# Mutating a nanobody against DivIVA

The target was the cell division protein DivIVA from Brevibacillus, possibly a single domain of it: MSKKYFTPEEANELLPYVRAELSFMQEAKRTFYKLYQQREEVKKLLPVDESELFAVECRLEFMELEAKARITRLLEKGVQVKDVDIGLFDFPAMINGEEVLLCWREGESEITHYHGLHEGFQGRKKLE

The starting binder was a nanobody (VHH): QVQLVESGGGLVQAGGSLRLSCTASGRSLSSYNLAWFRQAPGKERDRVSAISGVFGIKWYHDSVKGRFTISRDNAKNTVYLQMNSLKPEDTAVYYCAASWFPFGDSPDDDYYWGQGTQVTVSS

In silico complex, binder last:
């Protein structure tokens, strides 16, 4: 396989998709946490409601598998998911012959920054 | 072909601390569910703590809540267990486990397992 490199224009065109996936993941995480707590509560019952436990565990498995599939699709498009909680995504790019990462954070209307492969959000620089 | 290698076990006095590490080779553990189990002599292997793959939800057995902390560092392909306020009943072989699917309470041959590291807490 070849590594995908984005131009800023290509990465910006993908932002509506990235935003939708981020929203899904943030909501899914909240739901998953509640179900996980429900599972723990059900396991404490005497006797355990085996039907409810099975349903909750199936739902937890399904949610995690779906989330993994969505993250895989983002990776297949070349998008690096850095932090779902704060909404941080990187897009591999080449600037002046150097491999860098275009950087987007939830709340930014478009991609305006990049950083080196070993630098994080704090080291990002503005695009020209 | 995943190899999990635990380290950080040893002998410690009650009230002390240890940090266990488990590093994977052969495959990235990103998105895997990761767990620590322990087995005392004559007892079943029990789940001590877990961290879910995608969502990072942490779980602790009631006997260790407030004393143990699980964490992961995907860049180092490593999961940790920080064990504070150790008690003699924490004495066991501690095993690192990885699973694509959520862990159950009991061990499963389908999980990836480390070799184990001995933790001994003297009174």
């Amino acid at each position: 396989m070849s590594k995908k490199y984005f131009t800023p224009e290509e990465a910006n065109e993908l932002l509506p998709y990235v935003r939708a996936e981020l929203s899904f993941m943030q909501e899914a995480k909240r739901t998953f946490y509640k179900l996980y707590q429900q599972r723990e509560e059900v396991k404490k019952l005497l006797p355990v409601d085996e039907s409810e436990l099975f349903a909750v565990e199936c739902r937890l498995e399904f949610m995690e598998l779906e989330a993994k599939a969505r993250i895989t699709r983002l990776l297949e498009k070349g998008v690096q998911v850095k932090d779902v909680d704060i909404g941080l995504f990187d897009f591999p790019a080449m600037i002046n012959g150097e491999e860098v990462l275009l950087c987007w954070r939830e709340g930014e209307s478009e991609i305006t920054h990049y950083h080196g492969l070993h630098e994080g959000f704090q080291g990002r620089k503005k695009l020209e | 072909q995943v190899q999990l290698v635990e380290s950080g076990g040893g002998l410690v006095q009650a009230g002390g601390s240890l940090r266990l590490s488990c590093t994977a080779s052969g495959r990235s553990l990103s998105s895997y569910n990761l767990a620590w189990f322990r087995q005392a002599p004559g007892k079943e292997r029990d789940r001590v703590s877990a961290i879910s793959g995608v969502f990072g939800i942490k779980w602790y057995h009631d006997s260790v809540k407030g004393r143990f902390t699980i964490s992961r560092d995907n860049a180092k392909n490593t999961v940790y267990l920080q064990m504070n306020s150790l008690k003699p009943e924490d004495t066991a072989v501690y095993y690192c486990a990885a699973s694509w699917f959520p862990f159950g309470d009991s061990p499963d041959d389908d999980y990836y397992w480390g070799q184990g590291t001995q933790v001994t807490v003297s009174s």

The site lay on target helices, where A28, F32, Y33, Y36, L60 and A67 offered nonpolar surface among acidic E40, E57, E61 and E64 and basic K29, R39, K43 and K68. The binder's CDR2 loop covered the aromatic residues with F55, I57 and W59, while CDR1 and CDR3 mostly met charged ones.

Residues are numbered sequentially along each chain, without an antibody scheme. Every structure and binding effect was computed rather than measured. Each mutant was made from, and compared with, the best design so far, called the parent sequence.

## Mutant 1

Changing N to P at position 33, I to V at 57, S to A at 99 and W to T at 100 seemed to do little to predicted binding. Binder position 33 lost its hydrogen bond to target E64, positions 31 and 100 lost backbone hydrogen bonds to target K68, and the shorter V57 no longer reached target K29. Position 99 made no lasting contact either way. The contacts did not explain why these losses were tolerated. The parent sequence was kept.

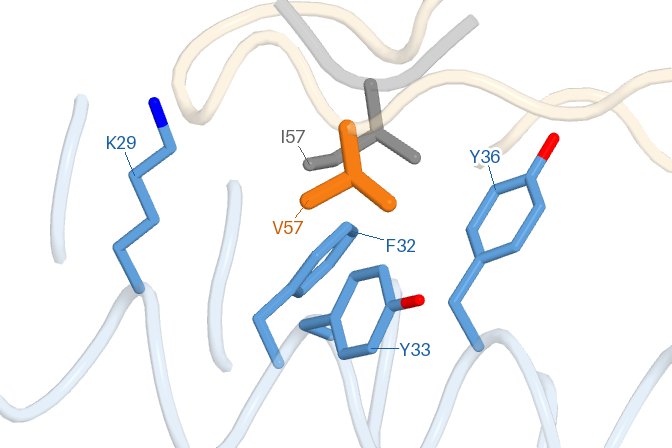
I to V at position 57, with the old side chain gray, the new one orange, and target K29, F32, Y33 and Y36 blue. The close-ups each come from a single predicted structure, whose polar contacts are dashed; the description keeps to bonds found in a majority of the models.

## Mutant 2

With F to Y at position 55, I to L at 57, P to M at 102 and G to D at 104, predicted engagement of the target waned sharply. No reliable complex emerged, and the mutant was discarded. Binder F55 and I57 had packed around target K29 and F32, and binder P102 against target E61. Disturbed packing was a plausible cause, but no single mutation could be blamed.

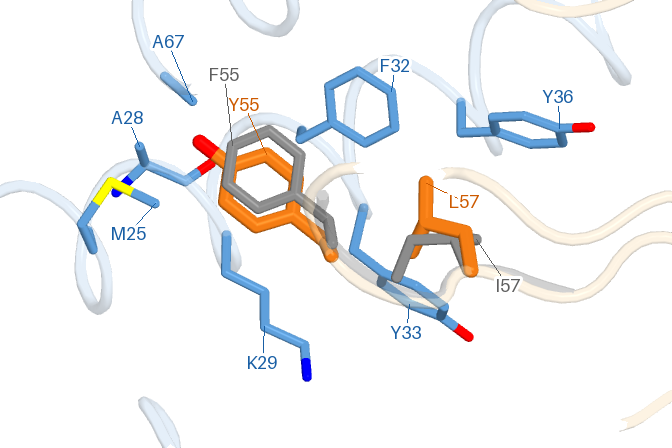
F to Y at position 55 and I to L at 57, laid onto the parent's pose beside target K29, F32 and Y36.

## Mutant 3

For G to A at position 53 and F to W at 101, the prediction in short was better binding. Binder W101 packed against target E61, where phenylalanine had made no lasting contact, and binder D105 gained packing on target K43. Binder A53 only grazed target E64 and K68, losing glycine's backbone hydrogen bond to the former. The new packing may have outweighed the losses. Both mutations entered the parent sequence.

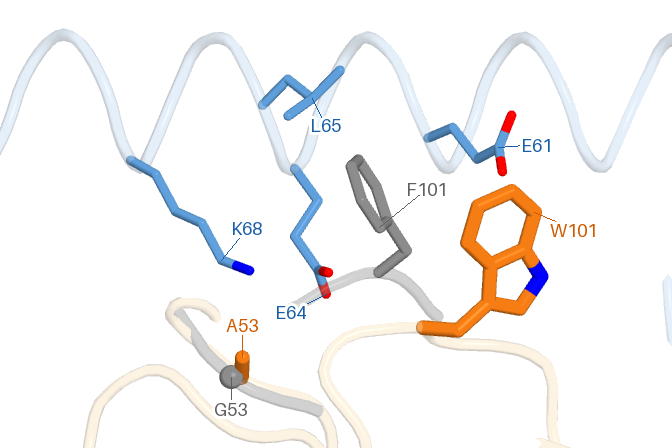
G to A at position 53 and F to W at 101, with target E61, E64, L65 and K68.

## Mutant 4

When the binder took on A to L at position 53 and I to L at 57, its engagement was predicted to be severely impaired. It could not be placed with confidence, so the parent sequence stayed. Leucine may have been too bulky beside target E64 and K68. However, leucine at 57 was shared with mutant 2, so altered branching against the target's aromatic patch was also suspect.

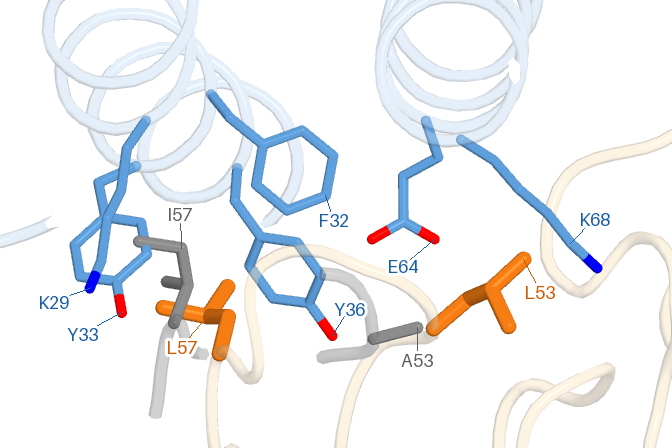
A to L at position 53 and I to L at 57, with target F32, Y36, E64 and K68.

## Mutant 5

The binder with W to S at position 101 and F to K at 103 was a stronger predicted hit than the parent sequence. Binder S101 replaced packing on target E61 with a hydrogen bond, a natural pairing of hydroxyl and carboxylate. Binder F103 had lain against target R39, E57, L60 and E61, whereas lysine merely brushed R39. Polar side chains may have suited this charged surface better, even though binder D105 lost a salt bridge to target R39. Both mutations were carried forward.

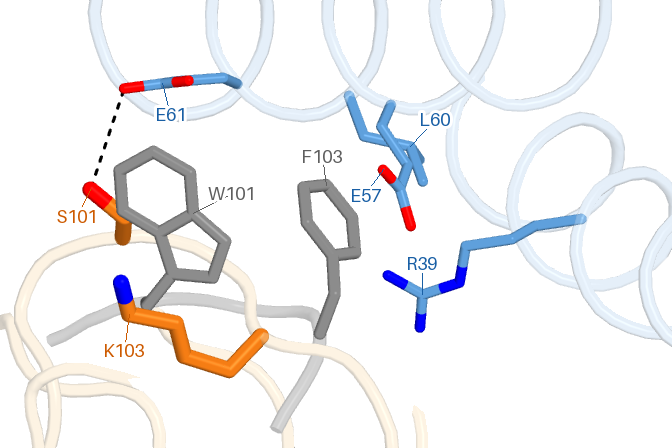
W to S at position 101 and F to K at 103, with target R39, E57, L60 and E61.

## Mutant 6

F to V at position 55 with S to L at 101 was computed to be highly unfavorable for binding. No dependable pose was found, and neither mutation was kept. Valine probably could not fill the space that the binder's ring had occupied among target A28, K29, F32 and A67, and leucine had no hydroxyl to offer target E61.

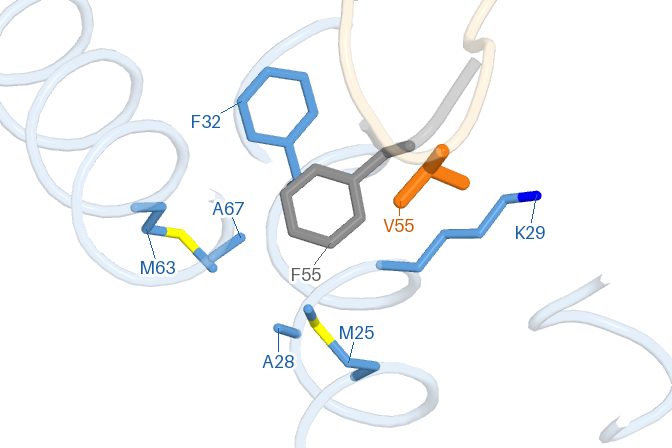
F to V at position 55, laid onto the parent's pose beside target A28, K29, F32 and A67.

## Mutant 7

Changing S to D at position 31, S to T at 52, P to V at 102 and G to A at 104 seemed to help predicted binding. Binder T52 kept its contact with target F32, binder V102 kept those with target L60, E61 and E64, and both now reached target Y36. These small branched side chains may have fitted more snugly around that ring.

Binder D31 added packing to its backbone hydrogen bond with target K68, while binder A104 made no lasting contact. Binder A53 and K103 gained backbone hydrogen bonds to target E64 and R39, respectively. All four mutations joined the parent sequence, their separate contributions unresolved.

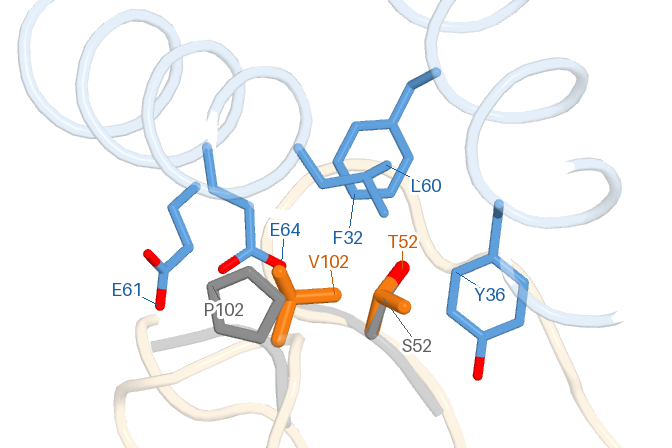
S to T at position 52 and P to V at 102, with target F32, Y36, L60, E61 and E64.

## Mutant 8

With T to W at position 52 and V to D at 102, modelled engagement fell steeply. The mutant had no convincing pose and was dropped. Tryptophan may have crowded target F32 and Y36, while aspartate would have brought negative charge against nonpolar L60 and acidic E61 and E64 of the target.

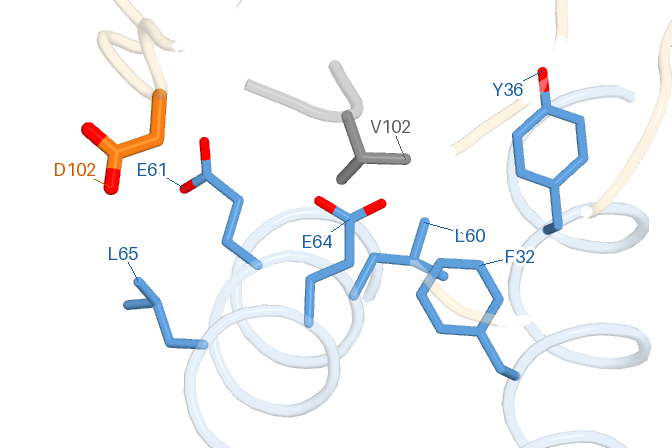
V to D at position 102, laid onto the parent's pose beside target Y36, L60, E61 and E64.

## Mutant 9

For K to F at position 103 and P to E at 107, the prediction in short was worse binding. Binder F103 kept the backbone hydrogen bond to target R39 and added packing there, but binder A53 and S101 lost their hydrogen bonds. Position 107 made no lasting contact in either form. Both mutations made CDR3 more negative, which may have been unwelcome near target E57 and E61. Neither was retained.

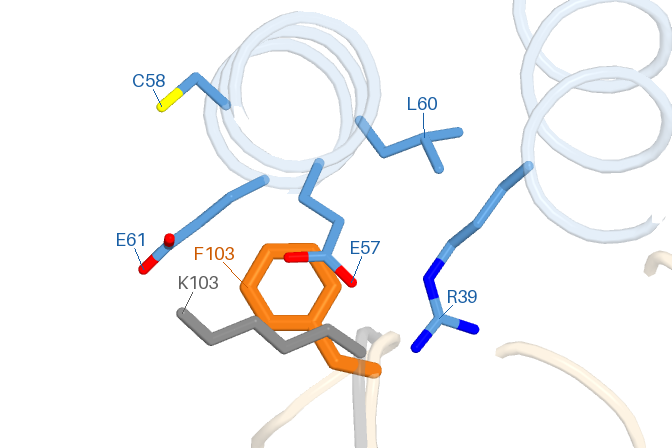
K to F at position 103, with target R39, E57, L60 and E61.

## Mutant 10

When the binder took on A to S at position 53 and K to F at 103, its engagement was expected to be impaired. Binder S53 hydrogen-bonded to target E64, but positions 101 and 103 lost contact with target E61, and positions 31 and 100 stopped packing on target K68. Together with mutants 5 and 9, this suggested a preference for lysine at 103, although that mutation was never tested alone. The parent sequence stood.

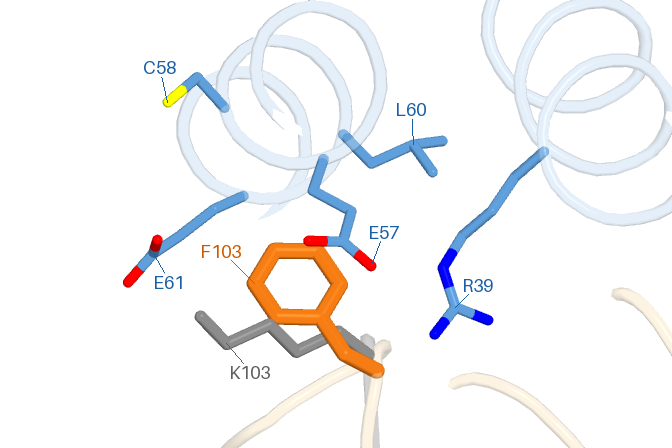
K to F at position 103, beside target R39, E57, C58, L60 and E61.

## Mutant 11

The binder with A to V at position 53 and V to R at 102 was a far weaker predicted hit than the parent sequence. Binder R102 formed salt bridges with target E57 and E64 but sat near the like charge of target R39. Binder positions 33 and 53 lost their hydrogen bonds to target E64, and binder D31 let go of target K68. The larger side chains may have displaced more than the salt bridges repaid. The mutant was set aside.

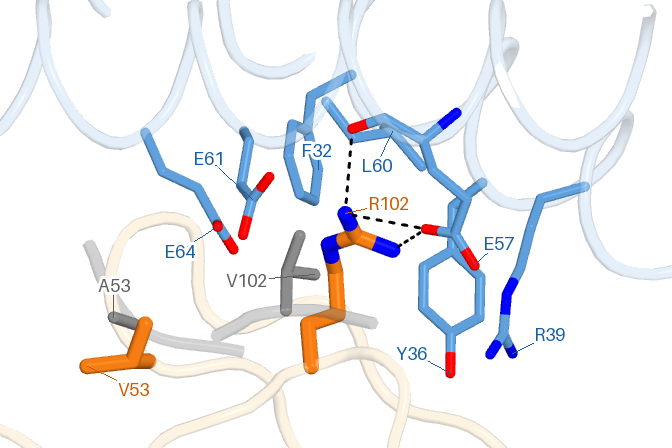
A to V at position 53 and V to R at 102, with target Y36, R39, E57, L60 and E64.

## Mutant 12

T to I at position 52 with F to Y at 55 was predicted to be unfavorable for binding. Both positions kept their contacts, and binder Y55 also reached target M25. Yet binder N33 lost its hydrogen bond to target E64, and binder D31 its packing on target K68. Extra bulk in CDR2 may have eased CDR1 away from the target. The parent sequence was unchanged.

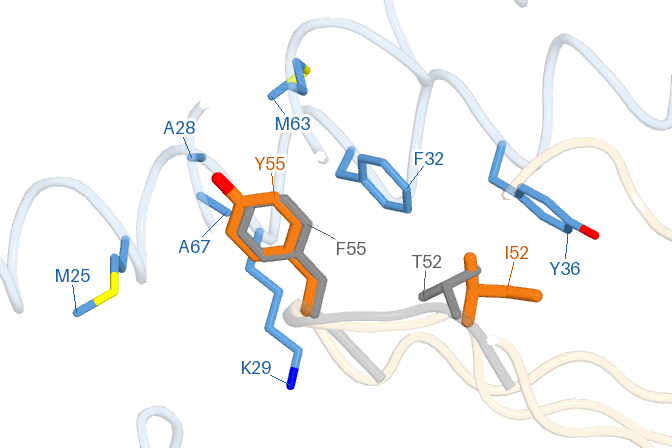
T to I at position 52 and F to Y at 55, with target M25, K29, F32, Y36 and A67.

## Mutant 13

Changing N to K at position 33 and T to I at 52 seemed to hurt predicted binding greatly. Binder I52 again packed on target F32 and Y36. Binder K33 made a salt bridge with target E64 but approached target K68, and binder A53 lost its backbone hydrogen bond. Since mutant 1 had tolerated losing asparagine, lysine's length and charge were likelier causes than asparagine's absence, perhaps compounded by isoleucine. Both mutations were rejected.

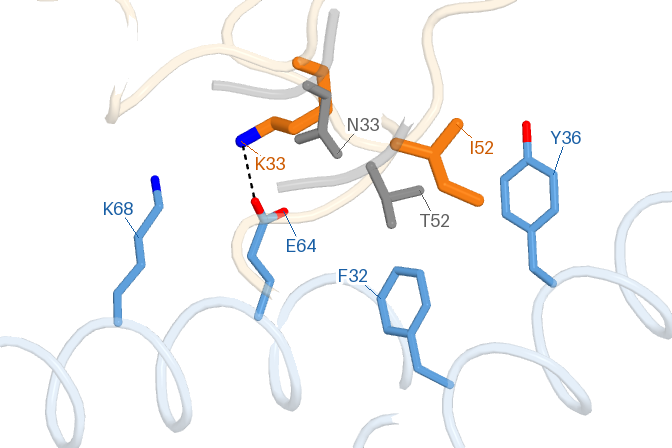
N to K at position 33 and T to I at 52, with target F32, Y36, E64 and K68.

## Mutant 14

With I to V at position 57 and V to F at 102, predicted engagement waned. Binder V57 fell short of target K29, and binder F102 missed target Y36. Binder D31 and N33 lost their contacts, although framework R47 gained a salt bridge to target E40. Valine at 57 had been tolerated in mutant 1, which pointed tentatively to the phenylalanine. The parent sequence remained.

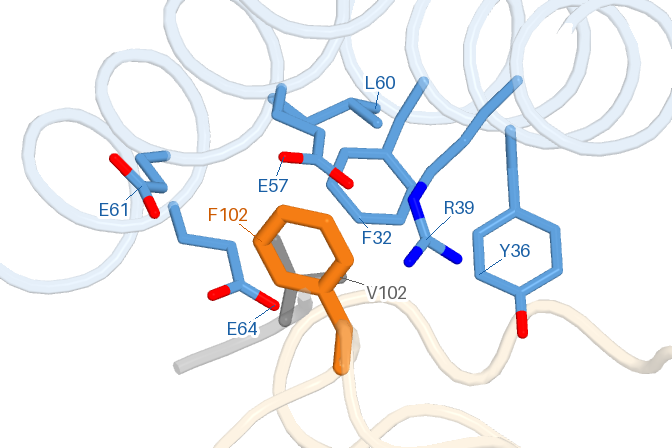
V to F at position 102, with target Y36, L60, E61 and E64.

## Mutant 15

For A to S at position 53 and V to F at 102, the prediction came down to worse binding. Binder S53 hydrogen-bonded to target E64, while binder F102 traded target Y36 for R39 and E57. Binder N33 and S101 lost their hydrogen bonds. The ring may have been too large for its neighbors to stay seated, though serine could also have contributed. Neither mutation was adopted.

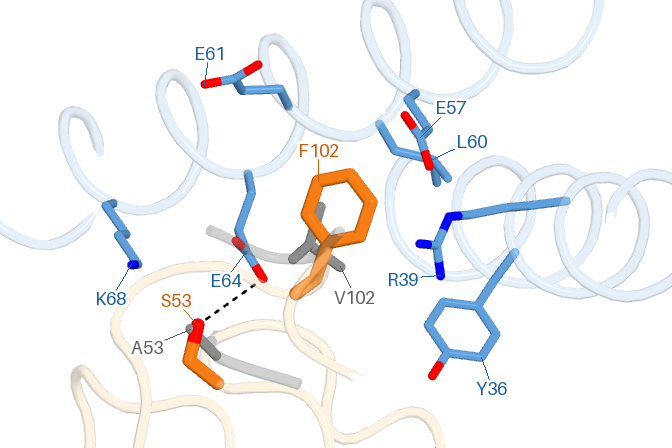
A to S at position 53 and V to F at 102, with target Y36, R39, E57, E61 and E64.

## What the target wants from a binder

Mutant 7 was the best design overall, with a confidently modelled interface and far better predicted binding than the start: QVQLVESGGGLVQAGGSLRLSCTASGRSLSDYNLAWFRQAPGKERDRVSAITAVFGIKWYHDSVKGRFTISRDNAKNTVYLQMNSLKPEDTAVYYCAASWSVKADSPDDDYYWGQGTQVTVSS

It differed from the starting binder at D31, T52, A53, S101, V102, K103 and A104.

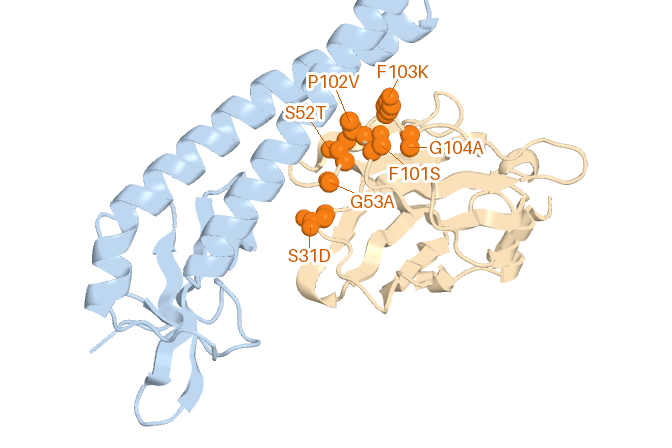
The final complex, with the target pale blue, the binder pale orange and side chains that differ from the start as orange spheres.

The predictions favored a nonpolar CDR2 surface, with binder F55, I57 and W59 spread over target F32, Y33 and Y36, and binder V54 against target A67 and K68. Beside it they favored compact residues: threonine at 52 and valine at 102 against target Y36, and alanine at 53 by target E64. The charged surface was best met by polar partners, with binder S101 at target E61, binder K103 at target E57 and E61, binder D31 at target K68, and binder D105 bridging target R39 and K43.

The predictions disfavored mutants with more bulk at 52, 53 or 102, charge at 102, lysine at 33, leucine at 57, phenylalanine at 103, or tyrosine or valine at 55. These preferences were inferred from combined mutations, and positions 54, 59 and 105 were never varied. Added packing or a new salt bridge often failed to improve predicted binding when nearby hydrogen bonds to target E61, E64 or K68 were lost.